# Shaping a minibinder for a TlpA family reductase

The target was a TlpA family protein disulfide reductase from Acidobacteriota, or possibly one domain of it: MTNKRHAAHHDIYNRHTMKLLRSAVLAALTFASAQPFFADPLPVGKVAPALSVASESGQTINLSQYKGKVILLNFWATWCAPCRVEMPWFEEFSQKYKDKGFVVLGVSMDEGGWKVAGPVARKLKVTYPMGVNKGKSAAAYGITDALPVTYLIDRTGKIRAVKQGFGNKEDFEKTIQSLL

The starting design was a helical minibinder of 75 residues: DDEFWDRYIRFVILVYRGELDREDFVRFFQDNRREFRDDPRAFEYFLRFVRRFLGDRELERELRRQFDRDRARRR

A model of the two together, with the target as the first chain:
Amino acid sequence: MTNKRHAAHHDIYNRHTMKLLRSAVLAALTFASAQPFFADPLPVGKVAPALSVASESGQTINLSQYKGKVILLNFWATWCAPCRVEMPWFEEFSQKYKDKGFVVLGVSMDEGGWKVAGPVARKLKVTYPMGVNKGKSAAAYGITDALPVTYLIDRTGKIRAVKQGFGNKEDFEKTIQSLL
Amino acid sequence: DDEFWDRYIRFVILVYRGELDREDFVRFFQDNRREFRDDPRAFEYFLRFVRRFLGDRELERELRRQFDRDRARRR
């Protein structure tokens, strides 16, 4: 009379658990169509989508120009205070790892374009490649006004790290080093 | 205004260190009302800090009311 009660409770629990799991899965699928989709950054492992940005001189910069390099792709804006904290870090990395096949590409999401972004980039003494968002190519990266967003893209063009929001300088640098 | 952004960058560092309380957020807004008035996107981002780090919906609404009044007077 001792162990049979525990066995029966386990069987009943397992059946209820399986029904709850199936019901929860079905409910999640049902609510998935009703839940708001906020734009999210792309996941690790995805091939980085094509990206075209306009330099201050009006030249088109394509992300594909940097294939074979480790890329730190940073989406920022002048009104994003944490972005301005991070950008000196990225300038330091740009210089430190330049000869090891590393590049930073900055993308301003400012609606005013270079008229707004240019003075700020100069104040921050950024020298790495920079462009303003051109057309809809940044949309594939799920960029909203929840900046900064930073991608680390390996030499084969795959996303290896994504940071939405203010990052950590040492974490960025360790990840860069791991991809060189 | 370069001095404003230097202050704001320092404020952001302290926010992420967890070193600021509600009074510090209020003081930062009050000390920089003109700069926020003249840069609405910077103000909207500042309200994200209020929401994220304080979770204070009443303060968020009060600061927006003050900002809206400041914008109306700009003209």
């Amino acid at each position: 009379m001792t162990n049979k009660r525990h066995a029966a409770h386990h069987d009943i629990y397992n059946r209820h658990t399986m029904k709850l799991l199936r019901s929860a899965v079905l409910a999640a699928l049902t609510f998935a169509s009703a839940q708001p989709f906020f734009a999210d950054p792309l996941p690790v492992g995805k091939v980085a989508p094509a990206l075209s940005v306009a330099s201050e001189s009006g030249q088109t910069i394509n992300l594909s120009q940097y294939k074979g390099k480790v890329i730190l792709l940073n989406f920022w804006a002048t009104w994003c205070a944490p972005c301005r904290v991070e950008m000196p870090w990225f300038e330091e990395f740009s210089q430190k790892y330049k000869d090891k096949g590393f590049v930073v590409l900055g993308v301003s999401m400012d609606e005013g374009g270079w008229k707004v972004a240019g003075p700020v980039a100069r104040k921050l003494k950024v020298t790495y490649p920079m462009g303003v968002n051109k057309g809809k190519s940044a949309a594939a990266y799920g960029i909203t006004d929840a900046l900064p967003v930073t991608y680390l893209i390996d030499r084969t063009g795959k996303i290896r790290a994504v940071k939405q929001g203010f990052g950590n300088k040492e974490d960025f640098e360790k990840t860069i080093q791991s991809l060189l | 205004d370069d001095e404003f952004w230097d202050r704001y960058i320092r404020f952001v560092i302290l926010v992420y260190r967890g070193e600021l309380d509600r009074e510090d957020f209020v003081r930062f807004f009050q000390d920089n009302r003109r700069e926020f008035r003249d840069d609405p996107r910077a103000f909207e981002y500042f309200l994200r800090f209020v929401r994220r780090f304080l979770g204070d919906r009443e303060l968020e609404r009060e600061l927006r009311r003050q900002f809206d009044r400041d914008r109306a007077r700009r003209r």

The site centred on a largely nonpolar stretch of the target: Trp79, Cys80, Ala81, Pro82 and Val85. Around it lay Leu147, Phe166 and the charged Arg84, Lys123 and Asp145. The binder met this surface with its first and third helices.

All structures and outcomes here were computed rather than measured, with effects on binding inferred from the modelled interfaces. Each candidate was built from the best design so far, which we will call the reference, and compared with it.

## 1. Isoleucine 9 to methionine

We begin in the binder's first helix, where Ile9 rested against the target's Arg84 and Val85. With methionine there, the candidate came out ahead in the prediction and became the reference. Met9 kept both contacts and also reached the target's Leu124 as the binder shifted. A longer, flexible side chain probably suited this stretch by extending the nonpolar contact.

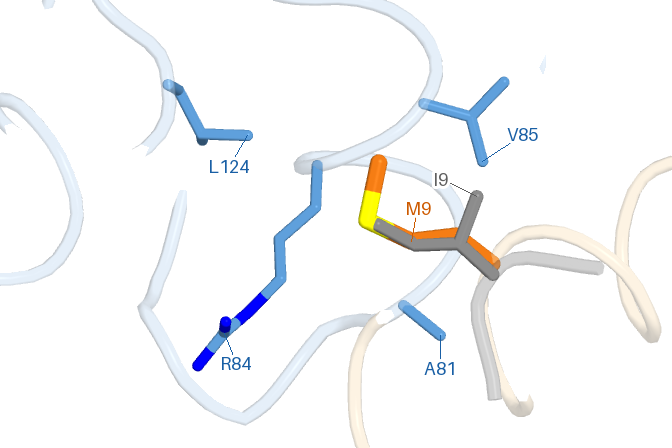
Isoleucine 9 to methionine, with the old side chain gray, the new one orange, and the target's Ala81, Arg84, Val85 and Leu124 blue. Dashes in these pictures mark polar contacts in a single prediction; the text follows the consensus of the predictions, so the two can differ.

## 2. Tryptophan 5 to methionine, alanine 42 to valine, arginine 48 to tyrosine

The binder's Trp5 lay across the target's Trp79, Ala81 and Arg84. Its Ala42 grazed Trp79, and its Arg48 brushed the target's Phe38, Asp145 and Ala146. Together the substitutions brought a large predicted loss and were dropped.

Met5 no longer reached Trp79, although Val42 now leaned on it, and Tyr48 met the target's Phe37 and Phe38. The binder moved, and its Val12 lost the target's Ala81. Giving up the broad tryptophan ring may have been costly, but no single substitution could be blamed.

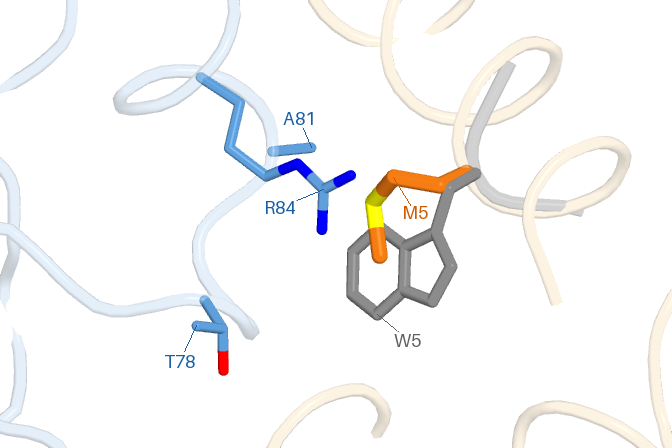
Tryptophan 5 to methionine beside the target's Thr78, Ala81 and Arg84, with the old binder overlaid on the new pose.

## 3. Glutamine 66 to leucine

Gln66, in the binder's fourth helix, had no lasting contact with the target. The prediction was essentially unchanged, so the reference stood. The binder shifted, but leucine found no partner on the target either.

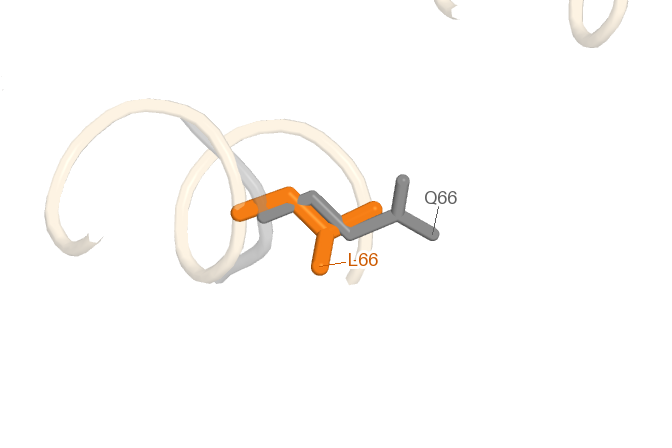
Glutamine 66 to leucine, with no target residue near enough to draw.

## 4. Aspartate 21 to asparagine

The binder's Asp21 sat in a loop off the interface. This candidate came out level and was not kept. Asparagine also stayed clear of the target, suggesting that the charge here mattered little.

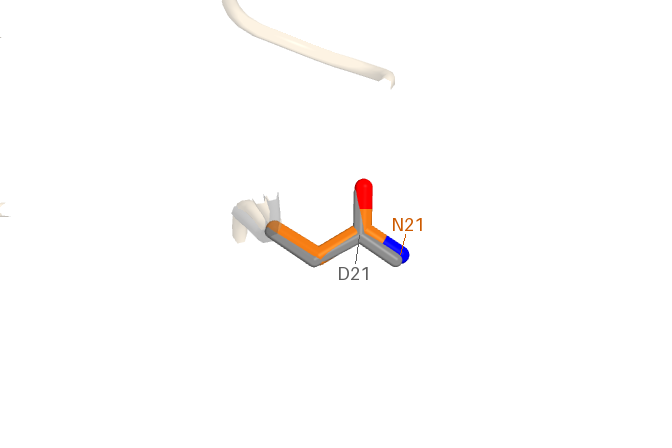
Aspartate 21 to asparagine, with no target residue close by.

## 5. Valine 26 to isoleucine

Val26, in the binder's second helix, did not engage the target. By the model, the candidate was about as likely to bind as the reference, which stayed. The pose changed, but the slightly larger side chain remained out of contact.

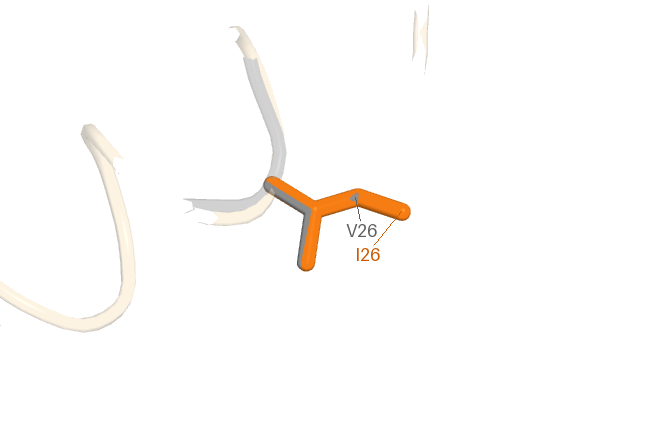
Valine 26 to isoleucine, with the old binder overlaid on the new pose and no target residue nearby.

## 6. Alanine 42 to serine

In the binder's third helix, Ala42 only grazed the target's Trp79. Serine gave neither a predicted gain nor a loss, and alanine was retained. The contact stayed just as light, probably because serine is nearly as small.

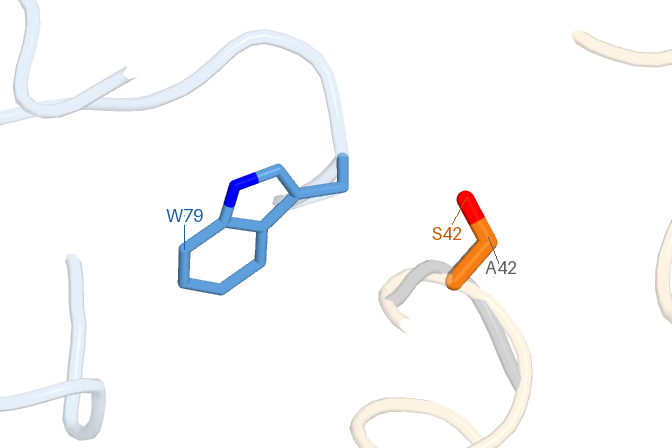
Alanine 42 to serine beside the target's Trp79, with the old binder overlaid on the new pose.

## 7. Aspartate 39 to glutamine

From a binder loop, Asp39 brushed the same tryptophan. Glutamine made the design more likely to bind, by the model, and joined Met9 in the reference. Yet Gln39 held no persistent contact with the target, and the binder settled differently. Removing a negative charge beside a nonpolar ring may have helped, but the contacts did not explain the gain.

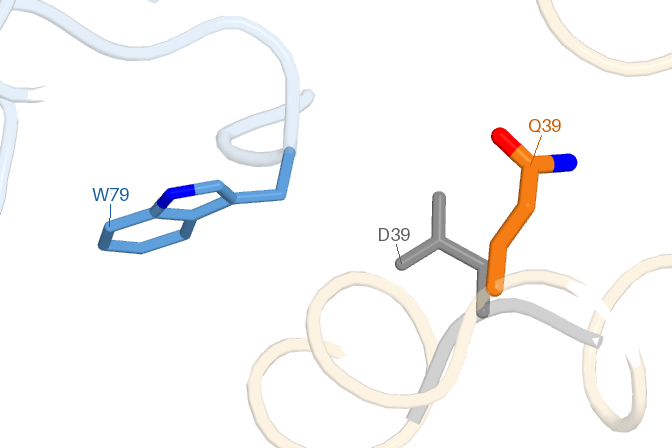
Aspartate 39 to glutamine near the target's Trp79.

## 8. Isoleucine 13 to valine

The binder's Ile13 pressed against the target's Val85. The candidate came out even in the prediction, and isoleucine stayed. Val13 preserved the contact, so a slightly shorter branched side chain apparently served as well.

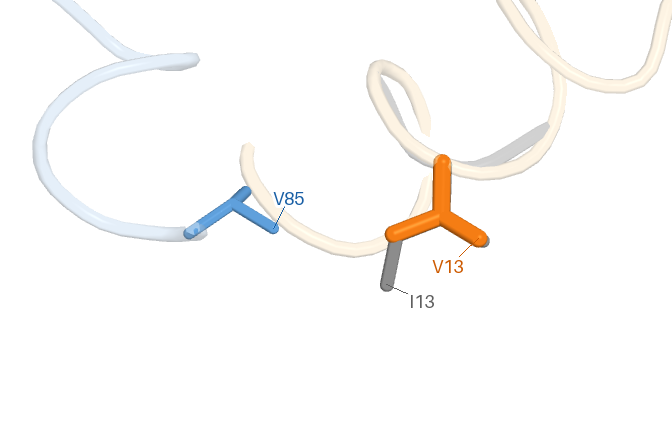
Isoleucine 13 to valine beside the target's Val85, with the old binder overlaid on the new pose.

## 9. Alanine 42 to methionine

The binder's Ala42 was still in light contact with the target's Trp79. With methionine, the candidate fell far behind in the prediction and was discarded. Met42 made no firmer contact, and a new salt bridge between the binder's Arg41 and the target's Glu111 did not rescue the design. Since serine had been tolerated, bulk was a plausible cause, though the contacts did not establish it.

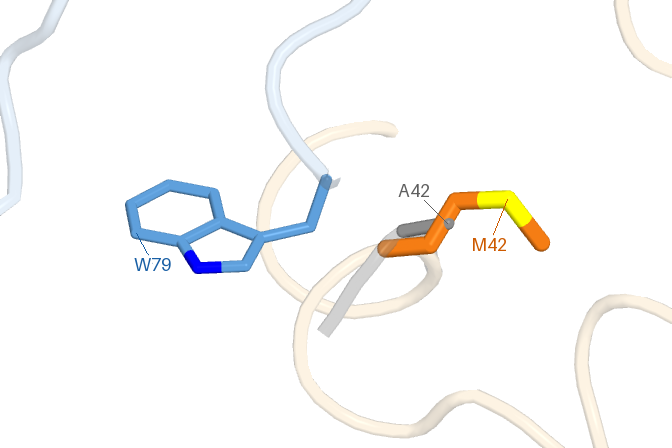
Alanine 42 to methionine next to the target's Trp79.

## 10. Phenylalanine 49 to leucine

Phe49, in the binder's third helix, lay against the target's Pro82. The prediction hardly moved, and the reference stood. Leu49 fell out of contact, and the binder's Val12 also lost the target's Val85. Aromatic rings often sit well on proline, but this pairing seemed dispensable.

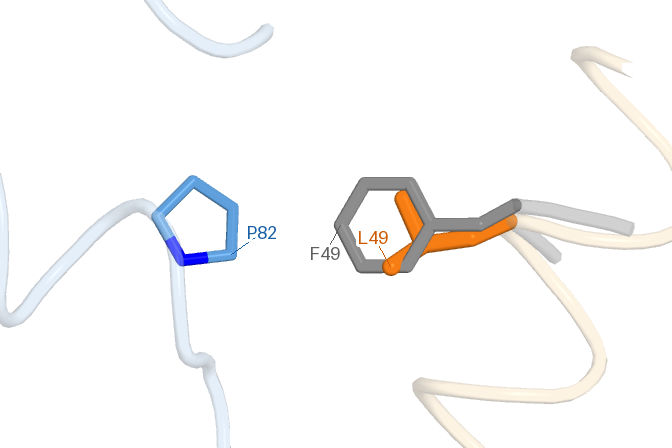
Phenylalanine 49 to leucine near the target's Pro82.

## 11. Valine 12 to lysine

The binder's Val12 nestled among the target's Ala81, Pro82 and Val85. Lysine made the design far less likely to bind, by the model, and was rejected. The complex could not be modelled reliably, so we have no new contacts to interpret. Most likely, this nonpolar patch could not accommodate a long side chain whose charge would need water or a partner.

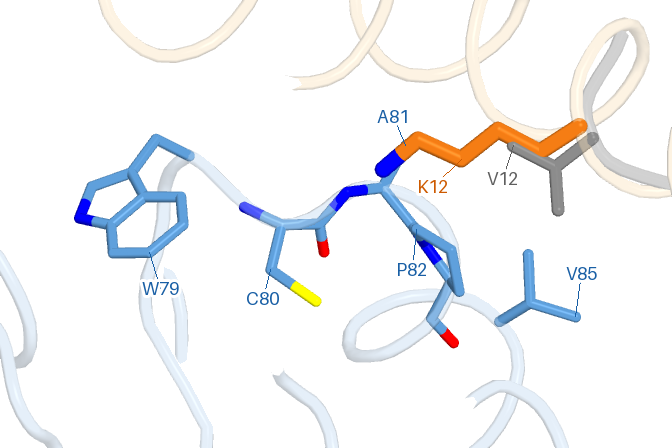
Valine 12 to lysine by the target's Trp79, Cys80, Ala81, Pro82 and Val85, with the candidate overlaid on the earlier pose.

## 12. Phenylalanine 46 to tyrosine

Although it belonged to the binder's third helix, Phe46 had no regular contact with the target. The result was a predicted tie, leaving the reference in place. The binder shifted, but the added hydroxyl brought no new contact across the interface.

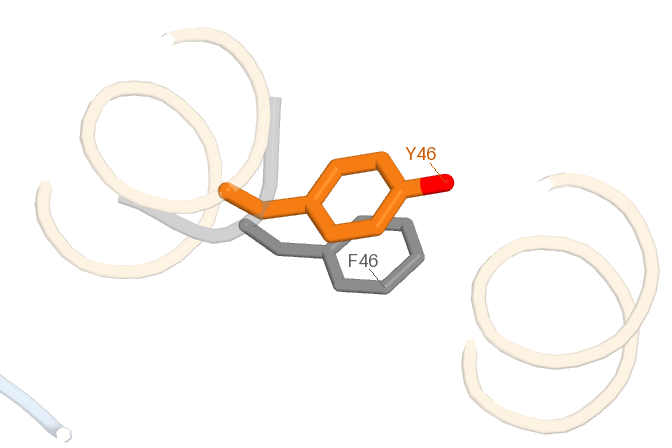
Phenylalanine 46 to tyrosine, with no target residue within drawing distance.

## 13. Glutamine 66 to leucine

This substitution returned on a reference that now carried Gln39, with the binder's Gln66 still off the interface. Again the candidate came out level and was not kept. The pose moved, but Leu66 remained apart from the target.

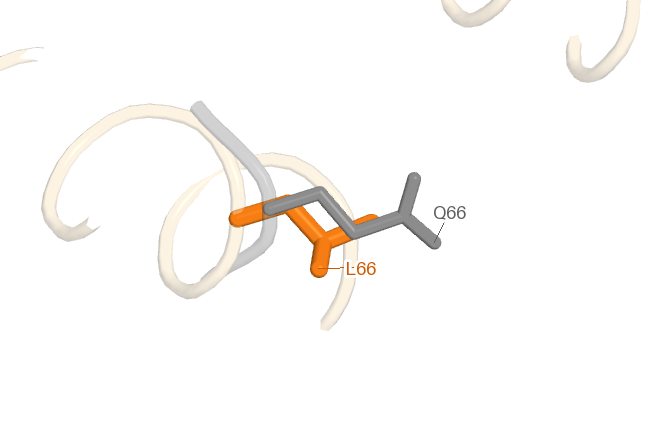
Glutamine 66 to leucine, with no target residue close enough to show.

## 14. Isoleucine 13 to tyrosine

The binder's Ile13 still rested on the target's Val85. Tyrosine produced a large predicted loss, so isoleucine remained. Tyr13 met the target's Phe166 instead of Val85, and the binder was repositioned. Given that valine had been tolerated, the ring was probably too large for the place beside Val85.

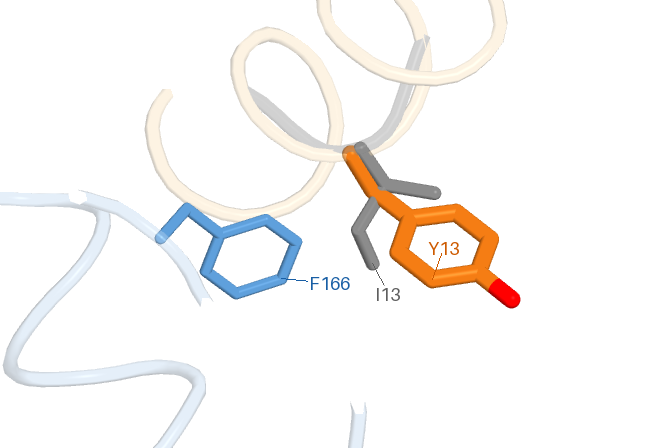
Isoleucine 13 to tyrosine beside the target's Phe166, with the old binder overlaid on the new pose.

## 15. Valine 15 to leucine, phenylalanine 46 to tyrosine, phenylalanine 49 to leucine

Of these binder residues, only Phe49 consistently touched the target, at Pro82. The combination gave a predicted gain and became the reference. None of the new side chains kept a contact with the target, so the contacts offered no explanation. Tyr46 and Leu49 had each been neutral alone, and Leu15 was never tried separately. Packing within the binder may have improved, but we can credit only the set.

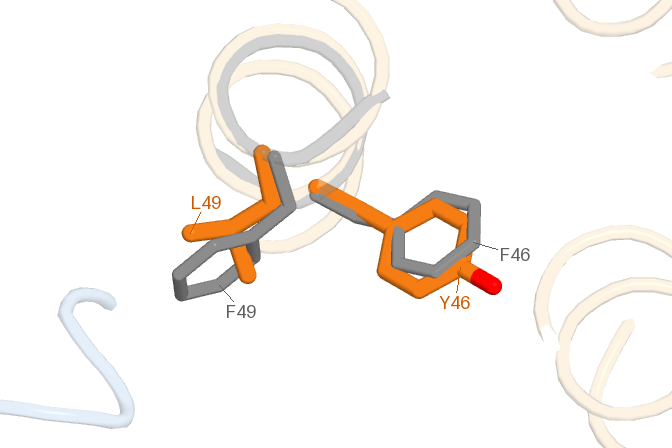
Phenylalanine 49 to leucine and phenylalanine 46 to tyrosine, with the old binder overlaid on the new pose and no target residue nearby.

## What this target wants from a binder

Candidate 15 was the best overall, carrying Met9, Leu15, Gln39, Tyr46 and Leu49. It came out far ahead of the start in the prediction, with a confidently modelled interface.

Its sequence was: DDEFWDRYMRFVILLYRGELDREDFVRFFQDNRREFRDQPRAFEYYLRLVRRFLGDRELERELRRQFDRDRARRR

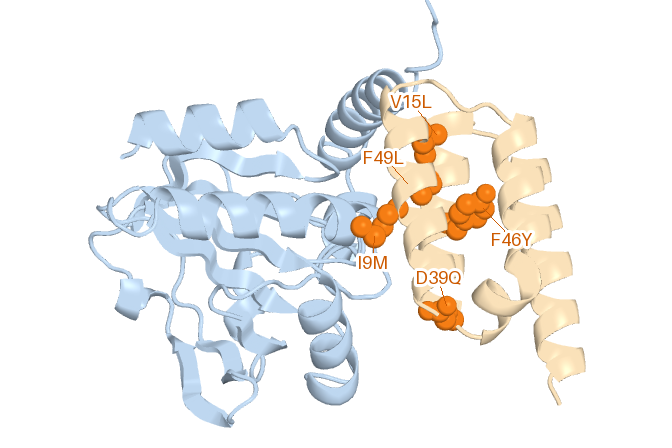
The final complex, with the target pale blue, the binder pale orange, and side chains that differ from the start as orange spheres.

The predictions favored a nonpolar face on the first helix. At its centre, a compact Val12 covered the target's Ala81, Pro82 and Val85. Beside it, a flexible Met9 met Arg84 and Val85, and either isoleucine or valine at position 13 suited Val85. Aromatic residues framed this core, with the binder's Trp5 on the target's Trp79, Ala81 and Arg84, its Tyr8 on Ala81, and its Tyr16 on Phe166.

From the third helix, Tyr45 lay against the target's Trp79, Cys80 and Pro82 and hydrogen bonded to the backbone of Leu147. Salt bridges joined the binder's Asp2 to the target's Lys123, and its Arg41 to Asp145. These aromatic and charged positions were never varied alone, so their importance was inferred from the structures.

The predictions argued against lysine at binder position 12, a large ring at 13 and a long side chain at 42, and they gave reason for caution in replacing Trp5. They also favored some substitutions that made no lasting contact with the target, although most such substitutions, taken singly, made no difference.